Biochemist: This site mixes lysines, arginines and aspartates with a helical patch of glycine, valine, leucine and tyrosine. How does a binder accommodate both charge and grease? The target is a relaxase/mobilization nuclease domain-containing protein from Enterobacterales.

Target sequence: MKGMQKIKRGKQFAGVVLYSLKSGPHHNVMPYVIGGNMTGSTVAELISGFESSRQLRHDVTKPVWHNSLRLPNGETLSARQWAAFADDYMTRMGFTETHLRCYILHDDADGQHIHIIASRINMVGGKLYLGKNENLISTRIISELERIHGLTETTPATSSRPQAKRKTLTQ

Starting 79-residue minibinder: LEELKRFFMELAARDDVQLDELYRIYKYLVEKLEETKREGTTKELQAKVDFLEDFIEVVSIMIEDFKWELEKRGIKPNQ

Folding the sequences together gives this model.
Amino acid sequence: MKGMQKIKRGKQFAGVVLYSLKSGPHHNVMPYVIGGNMTGSTVAELISGFESSRQLRHDVTKPVWHNSLRLPNGETLSARQWAAFADDYMTRMGFTETHLRCYILHDDADGQHIHIIASRINMVGGKLYLGKNENLISTRIISELERIHGLTETTPATSSRPQAKRKTLTQ
Amino acid sequence: LEELKRFFMELAARDDVQLDELYRIYKYLVEKLEETKREGTTKELQAKVDFLEDFIEVVSIMIEDFKWELEKRGIKPNQ
Repeated sequence: MKGMQKIKRGKQFAGVVLYSLKSGPHHNVMPYVIGGNMTGSTVAELISGFESSRQLRHDVTKPVWHNSLRLPNGETLSARQWAAFADDYMTRMGFTETHLRCYILHDDADGQHIHIIASRINMVGGKLYLGKNENLISTRIISELERIHGLTETTPATSSRPQAKRKTLTQ
Repeated sequence: LEELKRFFMELAARDDVQLDELYRIYKYLVEKLEETKREGTTKELQAKVDFLEDFIEVVSIMIEDFKWELEKRGIKPNQ
């Protein structure tokens, strides 16, 4: 499991929501929301939901938070497994239960990844996710979750216990 | 501004974009951002700056996705 080299921040939710839900020629299925805490799943519904968090904190210039989690070739997770992994990831990263987020699955012929889009402004009092050292922390959390979920380790981890190799399925 | 919004929508919908083209687009948007900042600080120009910054971030995401697709296929990405 790999995150992006740099977690992204943005000023407006529309661009990353639209891009994350757009179909491409590599997709076996249309991208779709598999998890998070949003009440809707269309582009319009997601943008509207995320914008409600901005109303609590107009002083926050970059409320948009984005990461992508990617599986190695030949590995797959169900939508339920992806959502569970992403929920645990977001909790460990330090997002509260009311920081709005959605997870969008891209199921490519050669592998899977999710886009995680979140607001840094929580819905209870407008608490800001600060994200100090988040790129380093994200790498550590992904490594821990790989072990917990029995996935292939993609980053060397000197403190981890050995895991059984997951079966690799290729054509 | 409206022209930039259309460019973004067209780029997001394309299925033939290559990695070297994405790098050229990224560079163009960064240059356009700097030019727009030098033009002034009106509300209209600030809206254009804000959009360009978000567009650049989305293009950086597109680049990472493309590089990952190339790695899955065993193709080395261009710089």

Structural biologist: We can compare variants, each made from the current lead, meaning the best design so far. Every structure and outcome here is a computed prediction, and none has been confirmed by experiment.

Biochemist: In round one, how does Val58Met + Met62Tyr fare against the starting design?

Structural biologist: It is predicted to fare far worse. In the binder's third helix, Val58 rests against target Gly15 and Tyr19, and Met62 also meets Tyr19. The variant has no reliable placement. Two larger side chains may crowd this patch, but neither can be blamed individually.

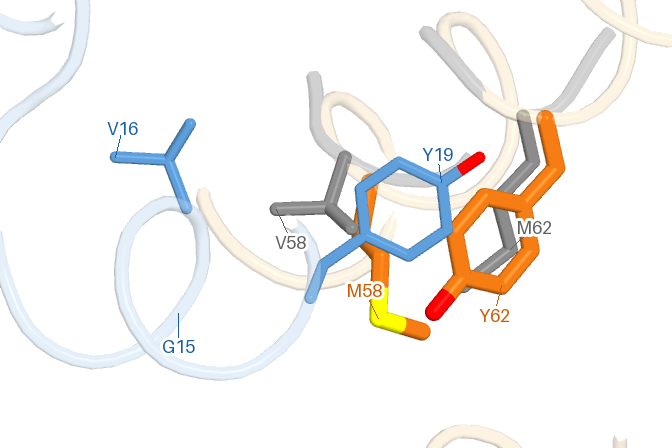
Val58Met + Met62Tyr is overlaid on the lead's pose near target Gly15, Val16 and Tyr19, with old side chains gray, new ones orange and target residues blue. Throughout, dashed lines are the polar contacts of just the one model drawn; the description keeps to bonds found in a majority of the models.

Biochemist: With Met9Arg + Ile61Pro, would binding remain the same?

Structural biologist: No, predicted binding drops sharply. Binder Met9, in the first helix, touches target Leu18, while Ile61, in the third, sits among target Met4, Lys8, Tyr19 and His66. No dependable complex emerges afterward. Charge at a greasy contact, proline in a helix, or both could be responsible.

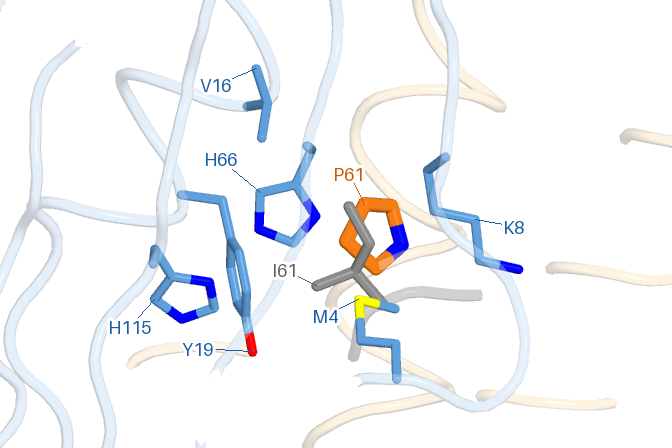
Ile61Pro is overlaid on the lead's pose near target Met4, Lys8, Tyr19 and His66.

Biochemist: What does Asp54Lys do to affinity?

Structural biologist: It greatly reduces predicted affinity. Asp54, on the binder's third helix, hydrogen-bonds to the backbone of target Lys11 and Gln12. With lysine, the binding geometry becomes uncertain, perhaps because a long cation fits poorly beside that lysine-bearing loop.

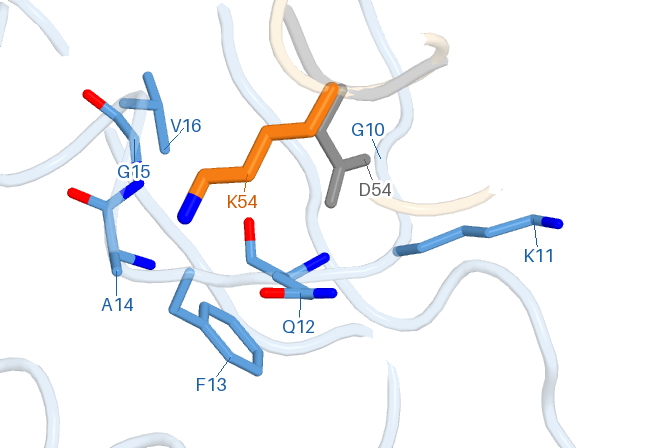
Asp54Lys is overlaid on the lead's pose near target Lys11, Gln12 and Gly15.

Biochemist: Does Phe8Leu hurt or help binding?

Structural biologist: It hurts, by prediction. Phe8 reaches from the binder's first helix to target Gly15 and Leu18, whereas leucine makes no consistent contact. Glycine leaves the target helix's surface exposed, and a broad ring probably covers it better.

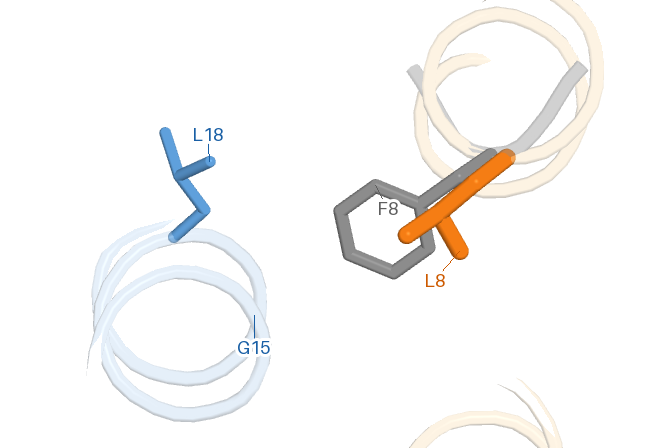
Phe8Leu is shown with target Gly15 and Leu18.

Biochemist: How does Phe8Tyr fare in round five?

Structural biologist: It fares worse in the model. Tyrosine still touches target Gly15 and adds a hydrogen bond to its backbone, but loses Leu18. The new bond may not repay the cost of stripping water from the hydroxyl.

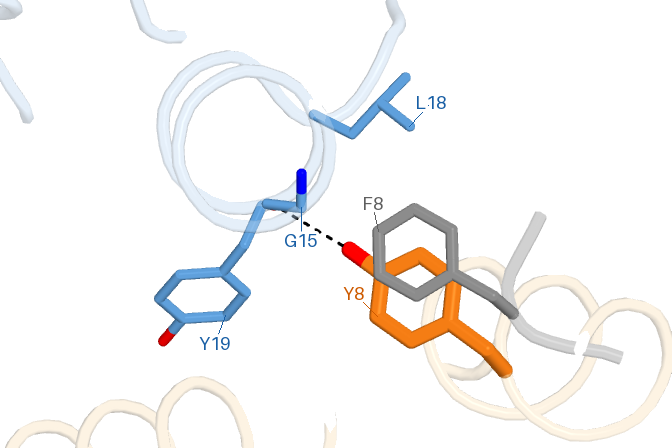
Phe8Tyr is shown with target Gly15, Leu18 and Tyr19.

Biochemist: If Asp65Pro were the only difference, would binding hold steady?

Structural biologist: No, it is expected to fall steeply. Binder Asp65 hydrogen-bonds to target Tyr19, and the variant cannot be placed with confidence. Proline's side chain cannot accept that bond and probably distorts the third helix too.

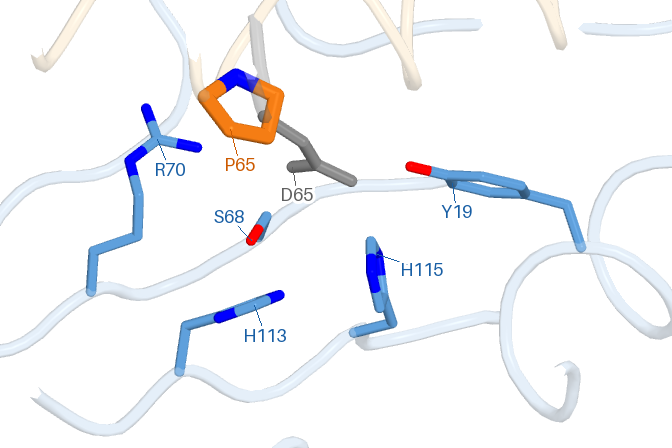
Asp65Pro is overlaid on the lead's pose near target Tyr19, Arg70 and His115.

Biochemist: What is the effect of Asp50Asn on affinity?

Structural biologist: It reduces computed affinity. Asp50, in the binder's third helix, forms a salt bridge with target Lys11, while neutral asparagine only grazes Gln12. Binder Asp54 also lets go of Lys11 and its hydrogen bond to Gln12, bonding to the target's Gly15 backbone instead. The charge pair seems to keep this region aligned.

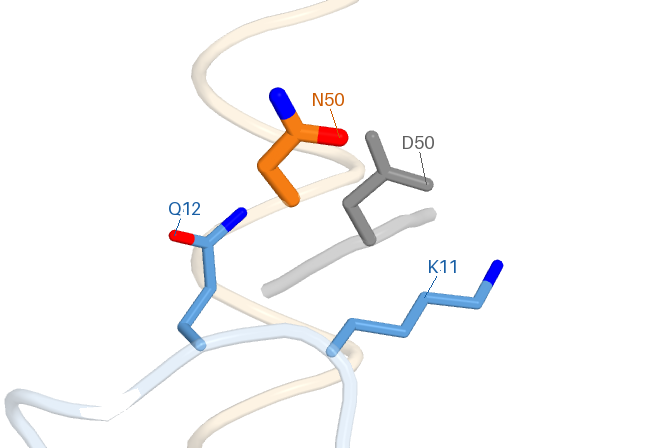
Asp50Asn is shown with target Lys11 and Gln12.

Biochemist: Say whether Phe8Ser + Asp65His hurts or helps.

Structural biologist: It hurts badly in the prediction, leaving no trustworthy arrangement. The binder gives up both the ring lying on target Gly15 and Leu18 and the carboxylate bonded to Tyr19. This round cannot separate their costs.

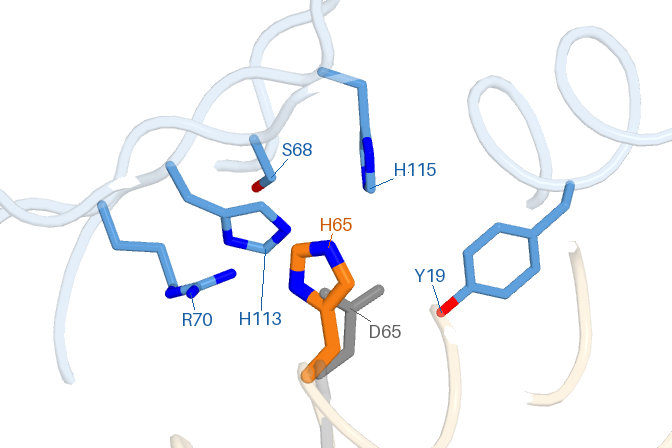
Asp65His is overlaid on the lead's pose near target Tyr19, Arg70 and His115.

Biochemist: How does Glu64Ala compare with the current lead?

Structural biologist: It is modelled as far worse. Glu64, on the binder's third helix, leans on target Met4, and the alanine variant has no well-defined binding mode. That contact hardly explains so large a loss, though removing an acid near the target's basic residues could matter. The starting design remains the lead.

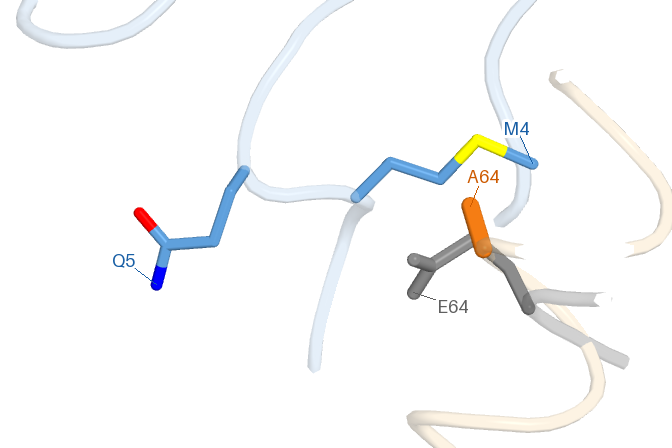
Glu64Ala is shown with target Met4 and Gln5.

Biochemist: In round ten, would Lys72Gln leave binding unchanged?

Structural biologist: No, predicted binding increases, and this becomes the current lead. Lys72, late in the binder's third helix, touches target Asn73 and Asp110, pairs with Asp108, and bonds to Asn73 through its own backbone. Glutamine gives up the salt bridge but hydrogen-bonds to Asn73's backbone, while binder Glu64 gains a bond to the backbone of target Gln5. A neutral amide may fit this loop better.

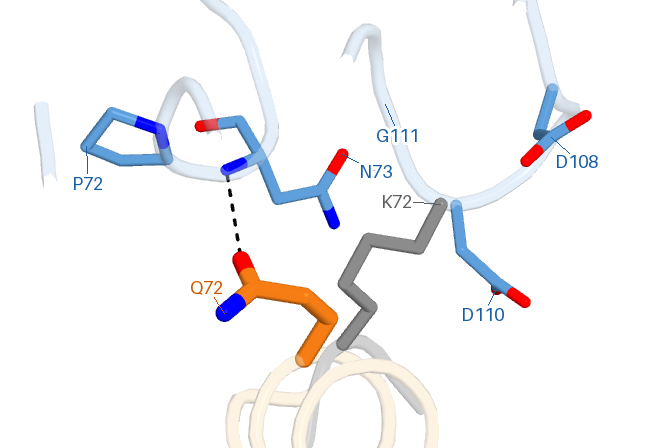
Lys72Gln is shown with target Asn73, Asp108 and Asp110.

Biochemist: What does Met62Phe do to that lead's affinity?

Structural biologist: It cuts predicted affinity severely. Binder Met62 lies against target Tyr19, and phenylalanine yields no convincing complex. A flexible chain may settle where a rigid ring cannot, which also fits the earlier variant containing Met62Tyr.

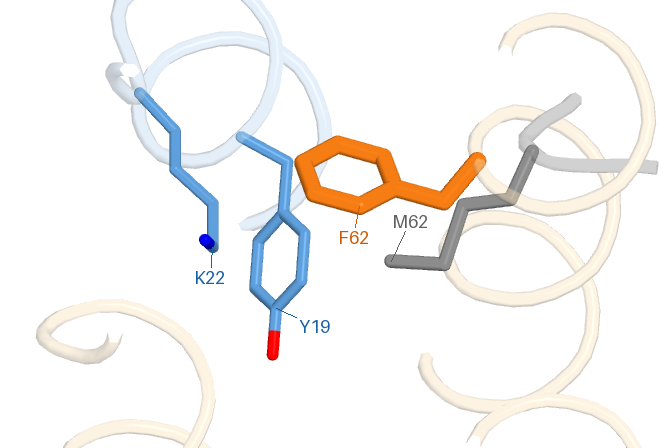
Met62Phe is shown with target Tyr19 and Lys22.

Biochemist: Does Glu64Asn help or hurt?

Structural biologist: It is predicted to hurt. In the current lead, Glu64 touches target Met4, bonds to Gln5's backbone and forms a salt bridge with Lys8. Asparagine merely rests on Gln5, although binder Trp68 picks up target Gly111. As with alanine, the missing charge is a plausible cause.

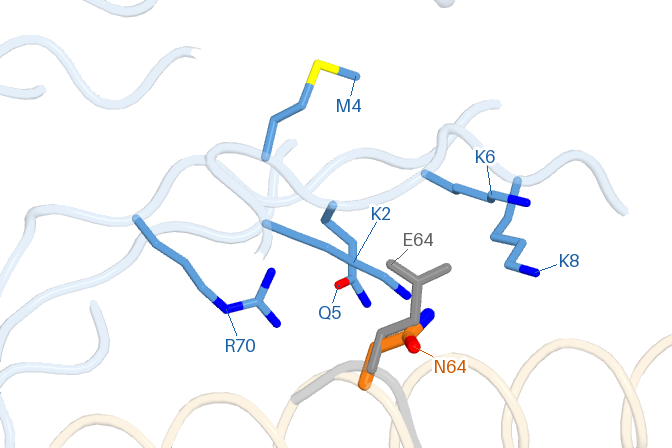
Glu64Asn is shown with target Met4, Gln5 and Lys8.

Biochemist: How does Asp54Ser + Lys67Glu fare?

Structural biologist: It fares better in the model, and both mutations carry forward. Binder Ser54 keeps contact with target Gln12 but lacks aspartate's bonds to the loop backbone, and binder Val58 now reaches target Val16. Farther along the third helix, Lys67 only brushes target Gln5, and Glu67 has no persistent partner. A small serine might allow closer seating, or glutamate might suit the basic surroundings, but neither is tested alone.

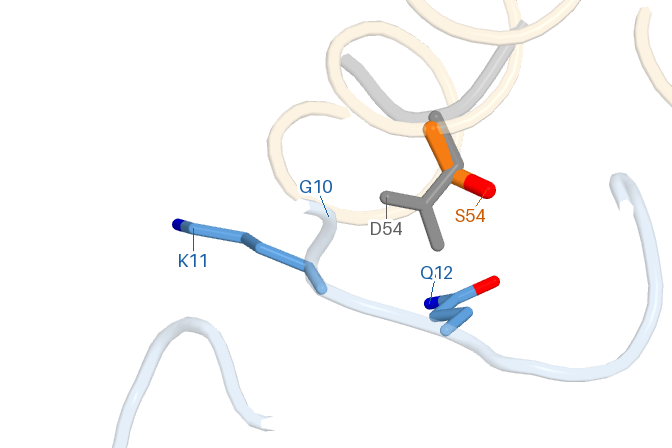
Asp54Ser is shown with target Gly10, Lys11 and Gln12.

Biochemist: With Glu57Leu alone added, would binding stay the same?

Structural biologist: No, it is expected to increase, giving a new lead. Glu57, in the binder's third helix, scarcely meets target Lys8 and Arg9, whereas leucine nestles against both and against Val16. Lysine and arginine have long hydrocarbon stems, which probably offer leucine a nonpolar surface. Binder Ser54 also gains a bond to the backbone of target Gln12, and binder Trp68 meets target Asp110.

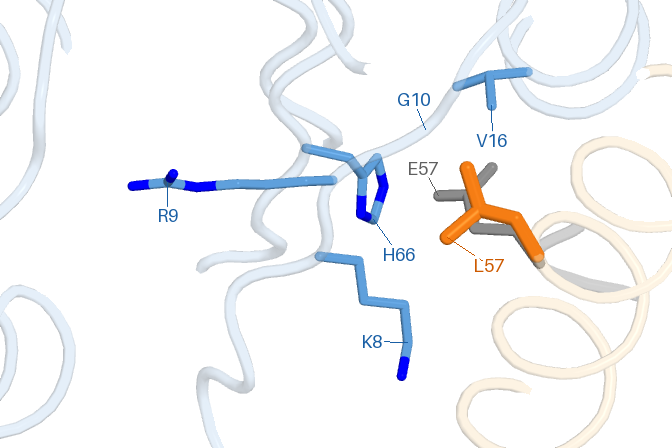
Glu57Leu is shown with target Lys8, Arg9 and Val16.

Biochemist: What does Glu64Asp do to affinity?

Structural biologist: It leaves predicted affinity about the same, so the lead keeps Glu64. Aspartate preserves the salt bridge to target Lys8 and adds one to Lys6. Binder Ser60 also bonds to Lys8, and binder Glu71 pairs with target Lys2, yet these additions bring no clear gain. Charge appears to matter more here than length.

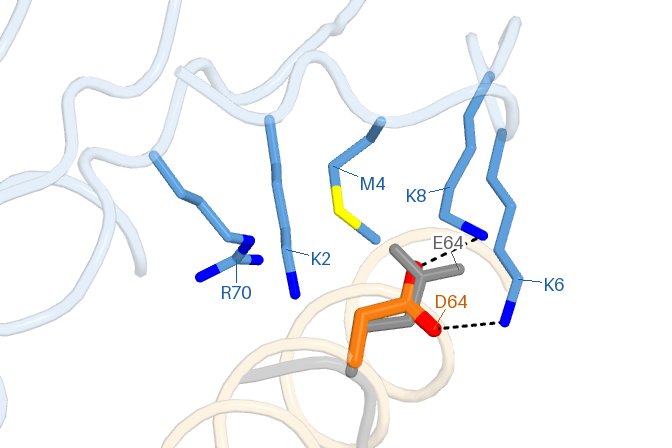
Glu64Asp is shown with target Lys2, Lys6 and Lys8.

Biochemist: Does Leu57Ser hurt or help?

Structural biologist: It hurts modelled binding, so Leu57 stays. Serine only skims target Lys8 and Arg9 and loses Val16. Since serine is also uncharged, leucine's advantage over glutamate probably comes from nonpolar bulk rather than simply removing an acid.

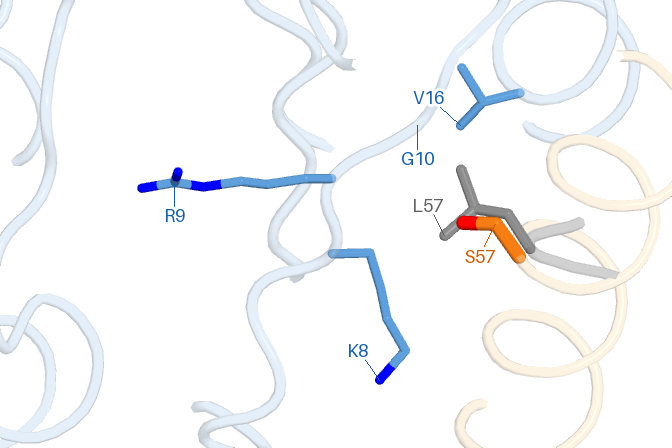
Leu57Ser is shown with target Lys8, Arg9 and Val16.

Biochemist: Which design ranks best overall?

Structural biologist: The one carrying Asp54Ser + Glu57Leu + Lys67Glu + Lys72Gln. It is predicted to be far better than the start, with a confidently modelled interface.

Its sequence is: LEELKRFFMELAARDDVQLDELYRIYKYLVEKLEETKREGTTKELQAKVDFLESFILVVSIMIEDFEWELEQRGIKPNQ

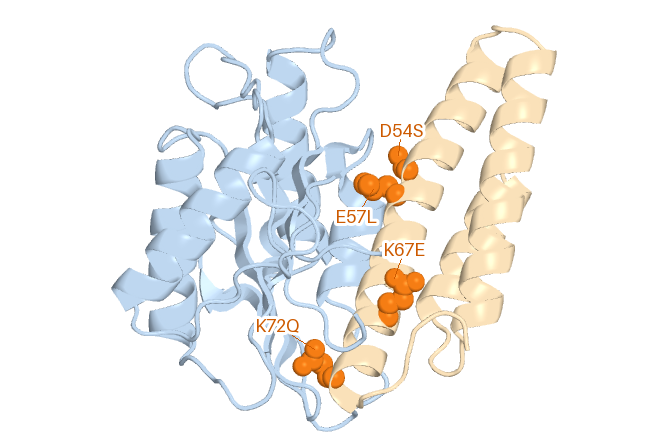
The whole complex shows the target in pale blue and the binder in pale orange, with Asp54Ser, Glu57Leu, Lys67Glu and Lys72Gln as orange spheres.

Biochemist: So what does this target want from a binder?

Structural biologist: The predictions favor a helix with a closely fitted nonpolar center. Binder Leu57, Val58, Ile61 and Met62 cover target Gly15, Val16 and Tyr19 and the neighboring strand residues Lys8, Arg9 and His66. From the binder's first helix, Phe8 and Met9 extend that cover over Gly15 and Leu18.

Around this center they favor well-placed acids: binder Asp50 and Glu53 at target Lys11, glutamate or aspartate at binder position 64 for target Lys8, and binder Asp65 at target Tyr19, Arg70 and His115. At the far end, binder Gln72 bonds to target Asn73, while binder Trp68 and Arg73 meet target Asp110. The roles of Glu53, Trp68 and Arg73 rest on contacts alone, and binder Ser54 and Glu67 are supported only as a pair.

In the binder, the predictions argue against proline in the third helix, an aromatic ring at 62, lysine at 54, polar residues at 57, neutralizing 50 or 64, and trading Phe8 for leucine or tyrosine. They favor side chains that fit their local surface, since an extra hydrogen bond or salt bridge does not always improve the design.